The target is a bacterial transposase family protein, possibly a single domain of it: MNQSLLYHAFGVREGYDYVRTEYHHGTVEFHLAVQSRLLICPHCEGRDVIRRGKRFRRIQTVPIGLKPVFLVTEVPRCQCRQCGQVFEVAPLLPRPMSTTPNG

The starting binder is a nanobody: QVQLVESGGGLVQAGGSLRLSCAASGSISSIINMGWYRQAPGKQRELVAAIDDDGDTYYADSVKGRFTISRDNAKNTVYLQMNSLKPGDTAVYYCNLNQEYGGKFYNYWGQGTQVTVSS

Backbone model:
């Protein structure tokens, strides 16, 4: 999966890498990893952080034919070595797909 | 608000042991982790050890094998067992707590307890 296709067709912003595609029960999942350059402490803006786990976020994007498509990205949990702040990296991905574009 | 009260610091000879305690009180919601930082005079504060809500631990390389962090979830208390103490462990030790409330993470510090290791 090339980065330009992810950006232009599926709304993936810079700072995410394609990992793999999975197919489950008529759905398509694009699995993404966050680049380490996005791991910045929101309190002190430091980059000296450690990873303290992760969770995954599943965001619907445009379908491929009749198949629903989801972006699945890790959301790392980090702790700053300087100020102690725990944070999760906010996803820079599109909003979930909706039939009402003004929300 | 959350308050953190450290105890257990003091003066000890090299090779000795101390056990630090930190009790959290106040508006406690969902504790994410607790831990210990230390700061020696003229040095930057450094992370010593941390323990997450699932029991996963982190240790600085300088203390691995000598220090053990543990937690009593019922008492919202974290402990640091410090064995084989060295003069280089002399510092103010600060308790740190992170919790989640309303989808946001909040970080709290204690006032610190002095540990002095004499040669």
């Amino acid at each position: 999966m090339n980065q330009s296709l992810l950006y232009h067709a599926f709304g993936v912003r810079e700072g995410y890498d394609y990992v793999r595609t999975e197919y489950h029960h008529g759905t398509v999942e694009f699995h993404l990893a966050v680049q380490s350059r996005l791991l910045i402490c929101p309190h002190c803006e430091g980059r000296d952080v450690i990873r303290r786990g992760k969770r995954f976020r599943r965001i619907q994007t445009v379908p491929i034919g009749l198949k629903p498509v989801f972006l699945v990205t890790e959301v790392p949990r980090c702790q700053c070595r300087q100020c102690g702040q725990v944070f999760e990296v906010a996803p820079l991905l599109p909003r979930p797909m909706s039939t009402t574009p003004n929300g | 608000q959350v308050q953190l009260v450290e105890s257990g610091g003091g003066l000890v000879q090299a090779g000795g042991s101390l056990r630090l305690s930190c009790a959290a009180s106040g508006s406690i919601s969902s504790i994410i982790n607790m831990g210990w930082y230390r700061q020696a005079p003229g040095k930057q504060r450094e992370l010593v050890a941390a323990i997450d809500d699932d029991g996963d631990t982190y240790y600085a390389d300088s203390v691995k094998g000598r220090f053990t962090i543990s937690r009593d979830n019922a008492k919202n208390t974290v402990y640091l067992q410090m064995n084989s103490l060295k003069p280089g462990d002399t510092a103010v030790y600060y308790c740190n707590l992170n919790q989640e409330y309303g989808g946001k993470f909040y970080n709290y510090w204690g006032q610190g307890t002095q540990v002095t290791v004499s040669s």

The site lies on the target's strands, at I50, R52, R77, Q79, C80 and G84 through E88, and on the loop R81–C83. It offers three arginines, some hydrophobic surface and exposed backbone. The nanobody meets it with all three CDRs and framework residues Y37 and W109. Numbering is sequential along each chain rather than by an antibody scheme, and every swap is in the binder. All structures and binding effects here are computed, not measured.

## Variant 1

I51→K + Y58→M + N96→D + Y106→G. In CDR2, Y58 packs on target I50 and hydrogen-bonds to R81, while the other three residues only graze the target. The combination is predicted to be strongly deleterious, with no reliable pose. Methionine cannot replace the tyrosine hydroxyl, and lysine adds positive charge near target R52, but neither can be singled out.

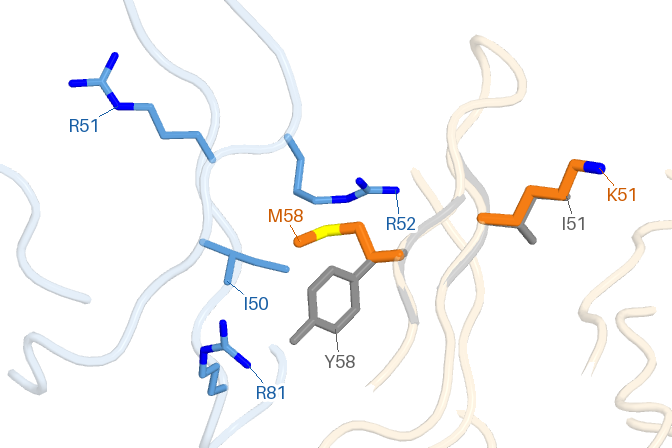
Y58→M and I51→K, overlaid on the earlier pose near target I50, R52 and R81, with old side chains gray, new ones orange and target residues blue. Only one of the repeated predictions is pictured each time, with dashes for its possible hydrogen bonds; some don't hold up in repeat predictions, and the text doesn't count them.

## Variant 2

D56→S + Y58→F + N107→R. Binder D56 forms a salt bridge and a backbone hydrogen bond with target R52, Y58 bonds to R81, and CDR3's N107 bonds to the C83 backbone. This variant ranks far lower and cannot be placed with confidence. Removing an acid and adding an arginine plausibly suits this basic site poorly.

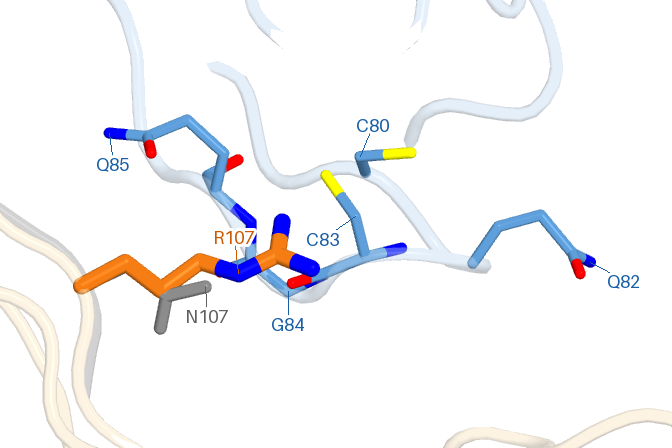
N107→R, overlaid on the earlier pose beside target C83, G84 and Q85.

## Variant 3

Y58→F + F105→L + Y106→V + N107→E. Alongside Y58, this changes a CDR3 stretch where F105 lies across target R77, V86, F87 and E88, Y106 brushes Q85, and N107 holds the C83 backbone. The set is computed to be highly unfavorable, and the docking is uncertain. Losing the broad ring at binder 105 may contribute.

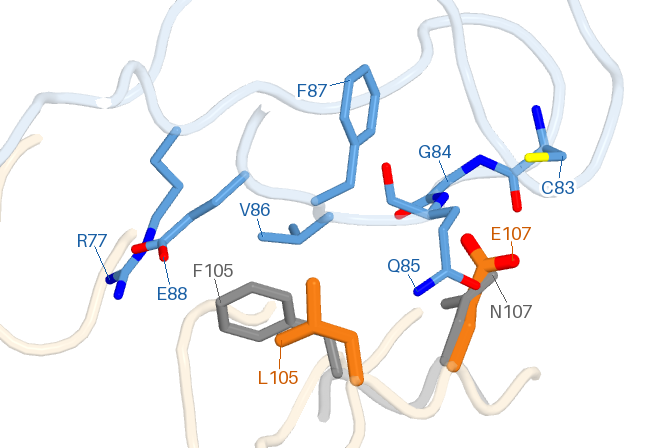
F105→L and N107→E, overlaid on the earlier pose near target R77 and C83–E88.

## Variant 4

I51→V + Y58→W + N98→S. Binder I51 skims target R52, Y58 meets I50 and R81, and CDR3's N98 hydrogen-bonds to the backbone of G84 and V86. The swaps are expected to hurt badly, and no dependable complex emerges. Serine may be too short to bridge both backbone sites, though the bulky tryptophan could also matter.

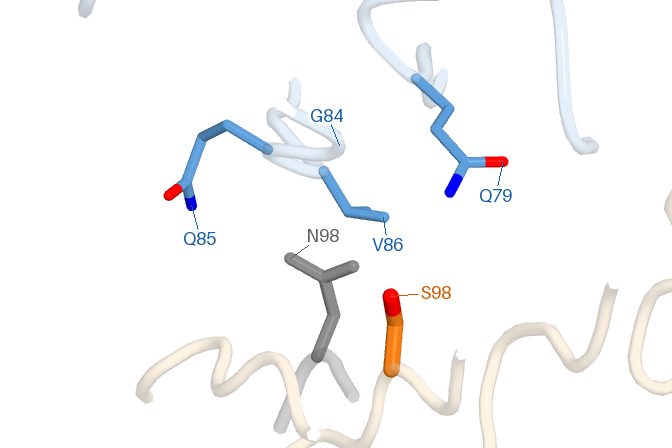
N98→S beside target Q79, G84, Q85 and V86.

## Variant 5

N33→D + D54→Y + F105→E + Y106→A. CDR1's N33 hydrogen-bonds to target Q79, D54 has no steady partner, and F105 covers the patch around V86, with Y106 at its margin. The result ranks far lower, without a trustworthy pose. Glutamate at binder 105 would put charge against hydrophobic surface and near target E88, a likely liability.

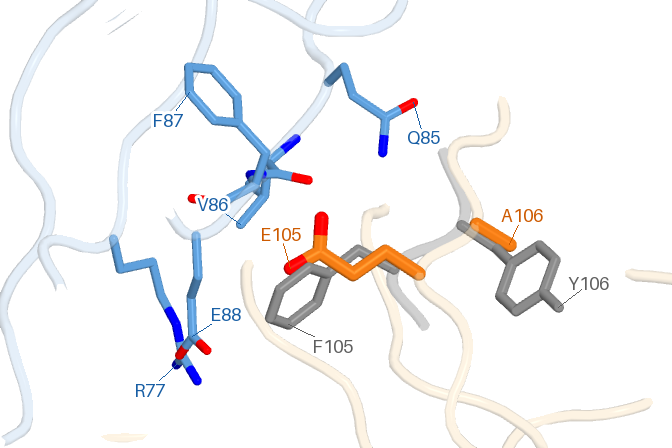
F105→E and Y106→A, overlaid on the earlier pose near target R77 and Q85–E88.

## Variant 6

N33→Q + I51→Y + D56→L + N96→D. Binder N33 and D56 engage target Q79 and R52, respectively, whereas I51 and N96 are peripheral. Together these are predicted to be very deleterious, leaving the binding mode unresolved. Leucine gives up a salt bridge, but with four swaps the cause stays open.

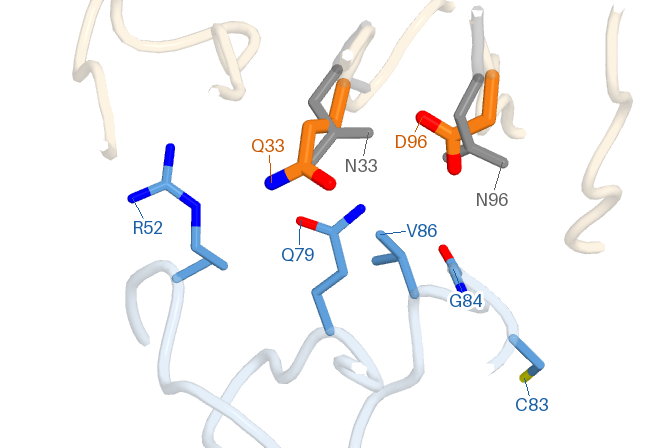
N33→Q and N96→D, overlaid on the earlier pose near target R52, Q79 and G84.

## Variant 7

N33→P + I51→K + N98→G + N107→L. Binder I51 makes little contact, but the three asparagines bond to target Q79 and the backbone of C83, G84 and V86. Their replacement is computed to be strongly unfavorable, with no credible pose. Shedding so many hydrogen-bonding groups at once may be the problem.

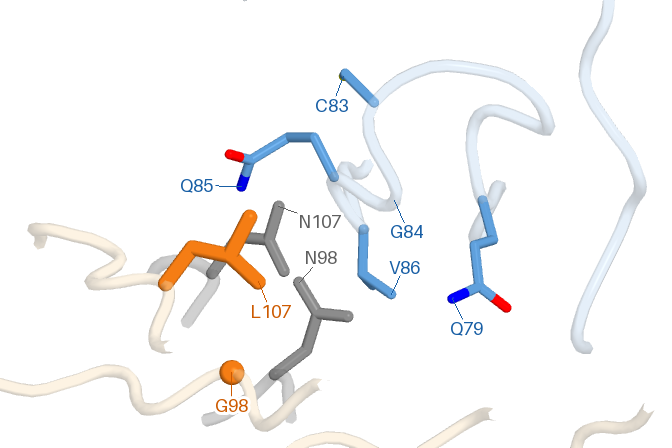
N107→L and N98→G, overlaid on the earlier pose along target C83–V86.

## Variant 8

D53→E. This CDR2 aspartate has no steady contact with the target. The swap is predicted to be beneficial, and the variant becomes the running best.

Binder E53 forms a salt bridge with target R77, presumably because the extra methylene brings the carboxylate within reach. The neighbors adjust too. Binder D52 and D56 lose their salt bridges to target R52, which now hydrogen-bonds to N33 and packs against Y58, while framework L47 meets target I50.

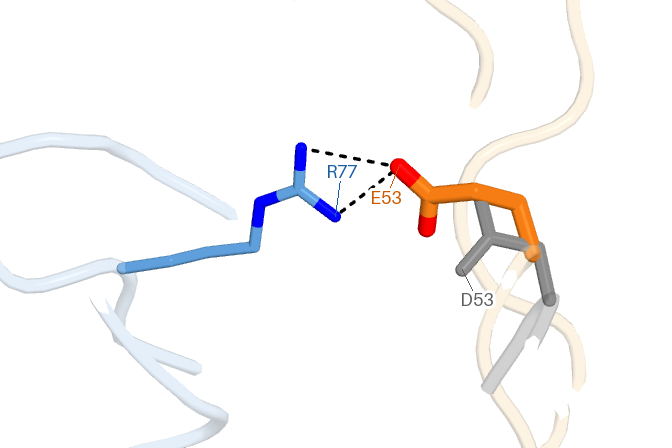
D53→E beside target R77.

## Variant 9

N33→T + D56→Q + N107→L. Binder N33 now bonds to target R52 and packs on V86, D56 keeps a backbone bond to R52, and N107 bonds to C83 while resting on G84 and Q85. The prediction is neutral, so the swaps are not kept.

T33 packs on target Q79, Q56 retains the backbone bond, and L107 keeps the packing without the C83 bond. Binder Y37 gains bonds to the backbone of target R81 and G84, which may offset the losses.

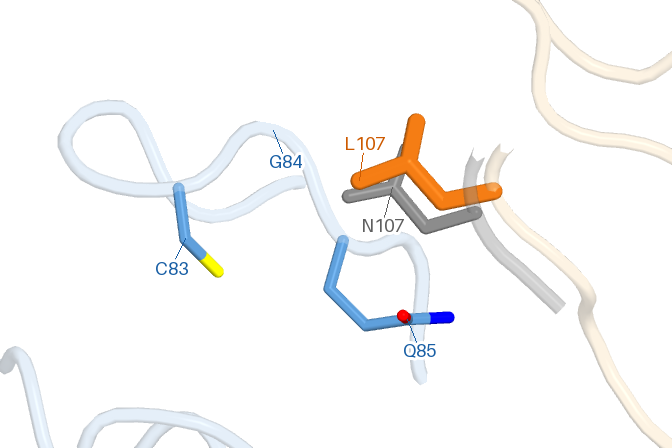
N107→L beside target C83, G84 and Q85.

## Variant 10

I32→V + N33→T + F105→Y. Binder I32, N33 and F105 all touch target V86, with N33 also bonding to R52 and F105 extending over F87 and E88. This variant ranks higher, and all three swaps carry forward.

V32 packs on target R77, and T33 keeps the R52 bond. Y105 preserves the ring packing, also touches R77 and adds a hydrogen bond to E88. Elsewhere, binder D52 pairs with target R77 and N96 bonds to Q79. Closer engagement of R77 may explain the gain, though no swap is isolated.

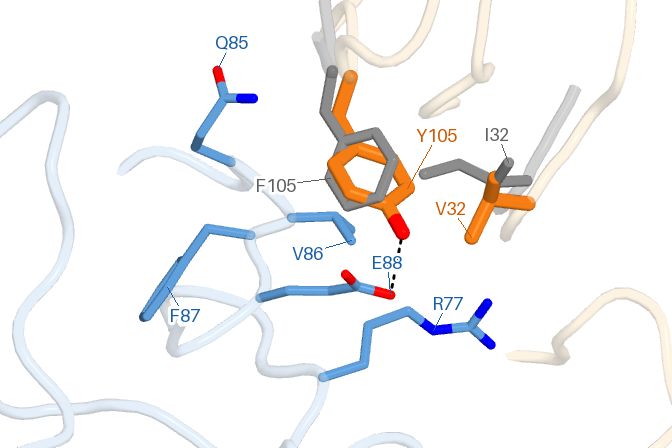
F105→Y and I32→V near target R77 and Q85–E88.

## Variant 11

A50→Q + N96→T + N107→R. Binder A50 lies just within reach of target R52 and Q79, N96 bonds to Q79, and N107 bonds to the C83 backbone. The trio is expected to hurt severely and yields no convincing pose. Glutamine could crowd the alanine's space, and arginine again brings positive charge to a basic site.

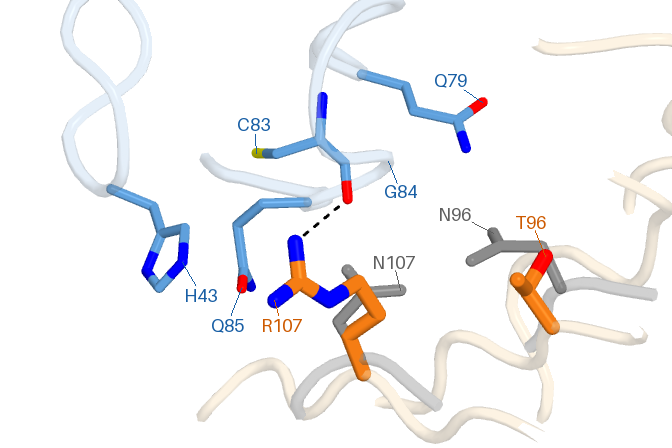
N107→R and N96→T near target Q79 and C83–Q85.

## Variant 12

D56→E + Y58→D + Y105→F + N107→L. Binder D56 now only grazes target R52, Y58 meets I50 and R81, Y105 bonds to E88, and N107 bonds to C83. The combination is computed to be favorable and becomes the running best.

D58 still packs on target I50 and turns the R81 hydrogen bond into a salt bridge. E56 makes a backbone bond to R52, and binder T33 moves its hydrogen bond to Q79. F105 and L107 keep their packing but lose the E88 and C83 bonds, and binder D52 releases R77. The new charge pair is a plausible source of the gain, though it arrives with three other swaps.

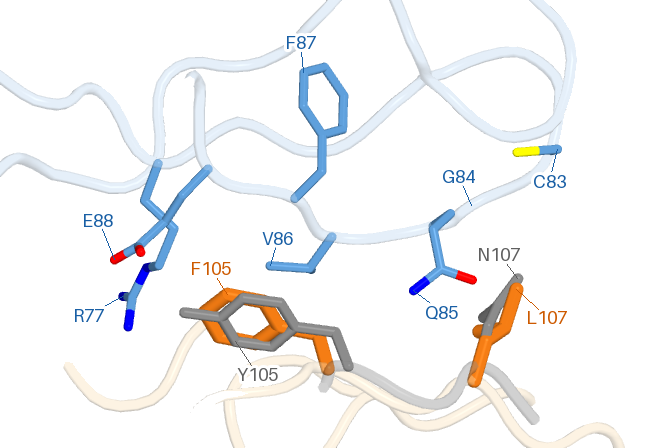
Y105→F and N107→L near target R77 and C83–E88.

## Variant 13

D52→I + D58→W + N98→T + Y106→L. The two binder aspartates pair with target R52 and R81, N98 holds the G84 and V86 backbone, and Y106 is marginal. The variant ranks far lower, its pose undetermined. Trading two salt bridges for hydrophobic groups is probably costly, as may be losing the amide at binder 98.

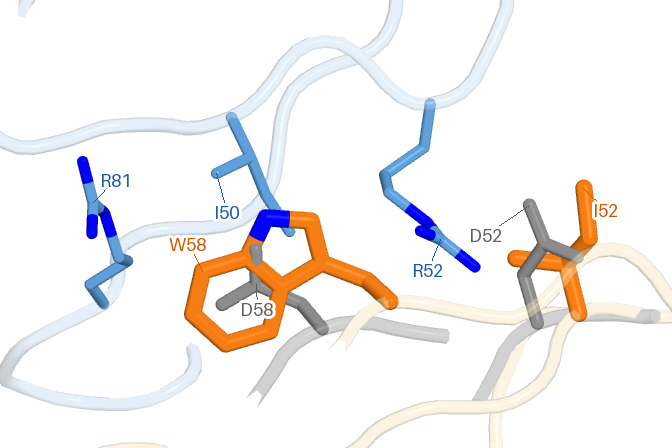
D58→W and D52→I near target I50, R52 and R81.

## Variant 14

F105→L. The phenylalanine spans target R77, V86, F87 and E88, and makes a backbone hydrogen bond to Q85. This single swap is predicted to be deleterious and is dropped.

Leucine retains only the V86 and F87 contacts. Binder V32 and E53 also lose target R77, and new salt bridges from binder E100 to target R55 and R77 do not compensate. The position seems to need a ring's breadth as well as hydrophobicity.

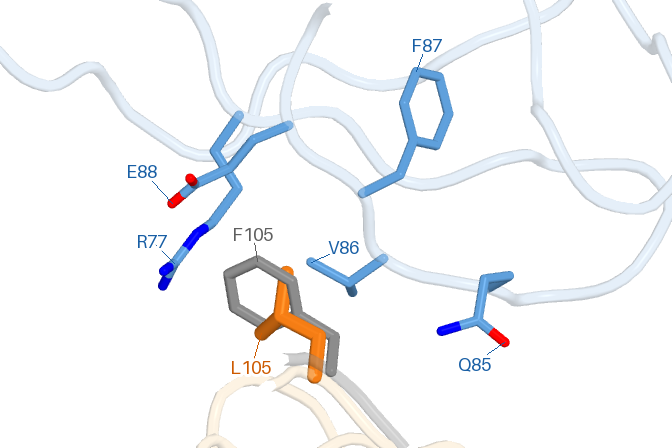
F105→L near target R77 and Q85–E88.

## Variant 15

T33→P + D58→T + F105→H + L107→K. Binder T33 bonds to target Q79, D58 pairs with R81, and F105 and L107 together cover G84 through E88. The swaps are computed to be very unfavorable, and no pose is well supported. Lost polar partners and more polar packing residues could both contribute.

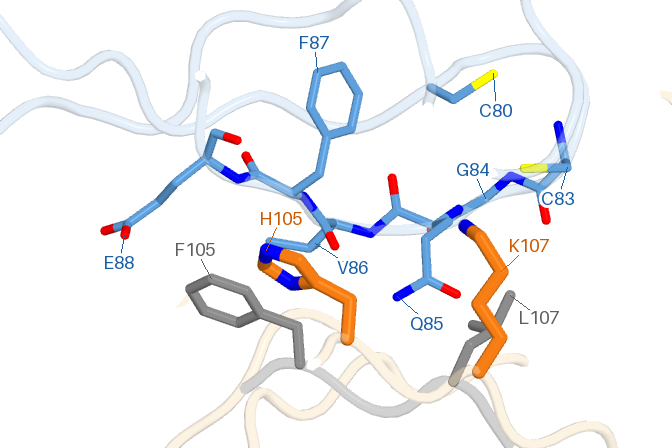
F105→H and L107→K, overlaid on the earlier pose along target C83–E88.

## Variant 16

E53→Q + D58→R + N98→L + F105→Y. Binder E53 and D58 pair with target R77 and R81, while N98 and F105 meet the strand around V86. This variant ranks far lower and lacks a reliable pose. Tyrosine was accommodated earlier, so suspicion falls on the lost acids, the arginine facing target R81 and the missing amide.

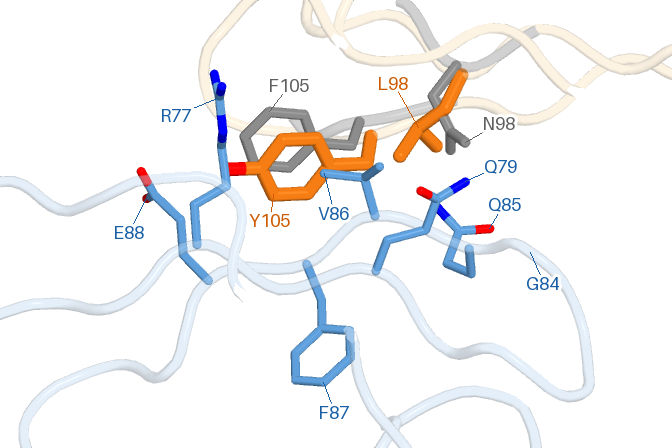
F105→Y and N98→L, overlaid on the earlier pose near target R77, Q79 and G84–E88.

## What the target wants

The best design is variant 12, which ranks far above the start and has a confidently predicted interface: QVQLVESGGGLVQAGGSLRLSCAASGSISSIVTMGWYRQAPGKQRELVAAIDEDGETDYADSVKGRFTISRDNAKNTVYLQMNSLKPGDTAVYYCNLNQEYGGKFYLYWGQGTQVTVSS

It carries I32→V + N33→T + D53→E + D56→E + Y58→D + N107→L.

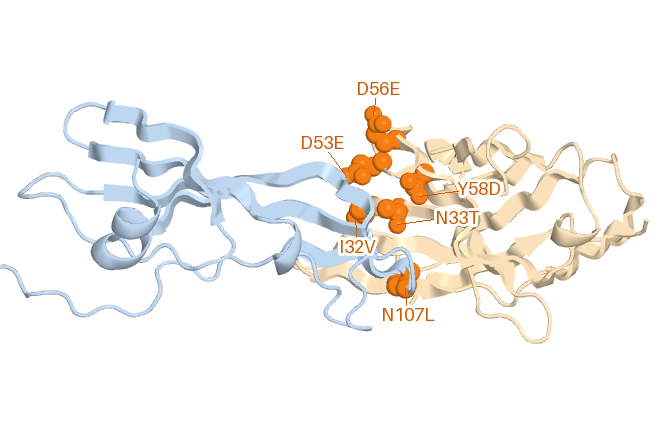
The final complex, target in pale blue and binder in pale orange, with side chains that differ from the start as orange spheres.

The predictions favor an acidic CDR2, with binder D52, E53 and D58 facing target R52, R77 and R81. Glutamate at 53 is the one gain shown by a single swap. Binder 56 bonds through its backbone and seems less demanding.

They also favor phenylalanine or tyrosine at binder 105, across target V86 and F87, and hydrogen bonds to the target backbone from N98 and Y37. Every variant replacing N98 ranks far lower, although always with other swaps. Valine at binder 32, threonine at 33 and leucine or asparagine at 107 fit around these contacts.

The changes to avoid, on these predictions, are losing the ring at binder 105 and, less certainly, stripping the CDR2 acids, adding positive charge near the target's arginines, or placing a charged residue at 107.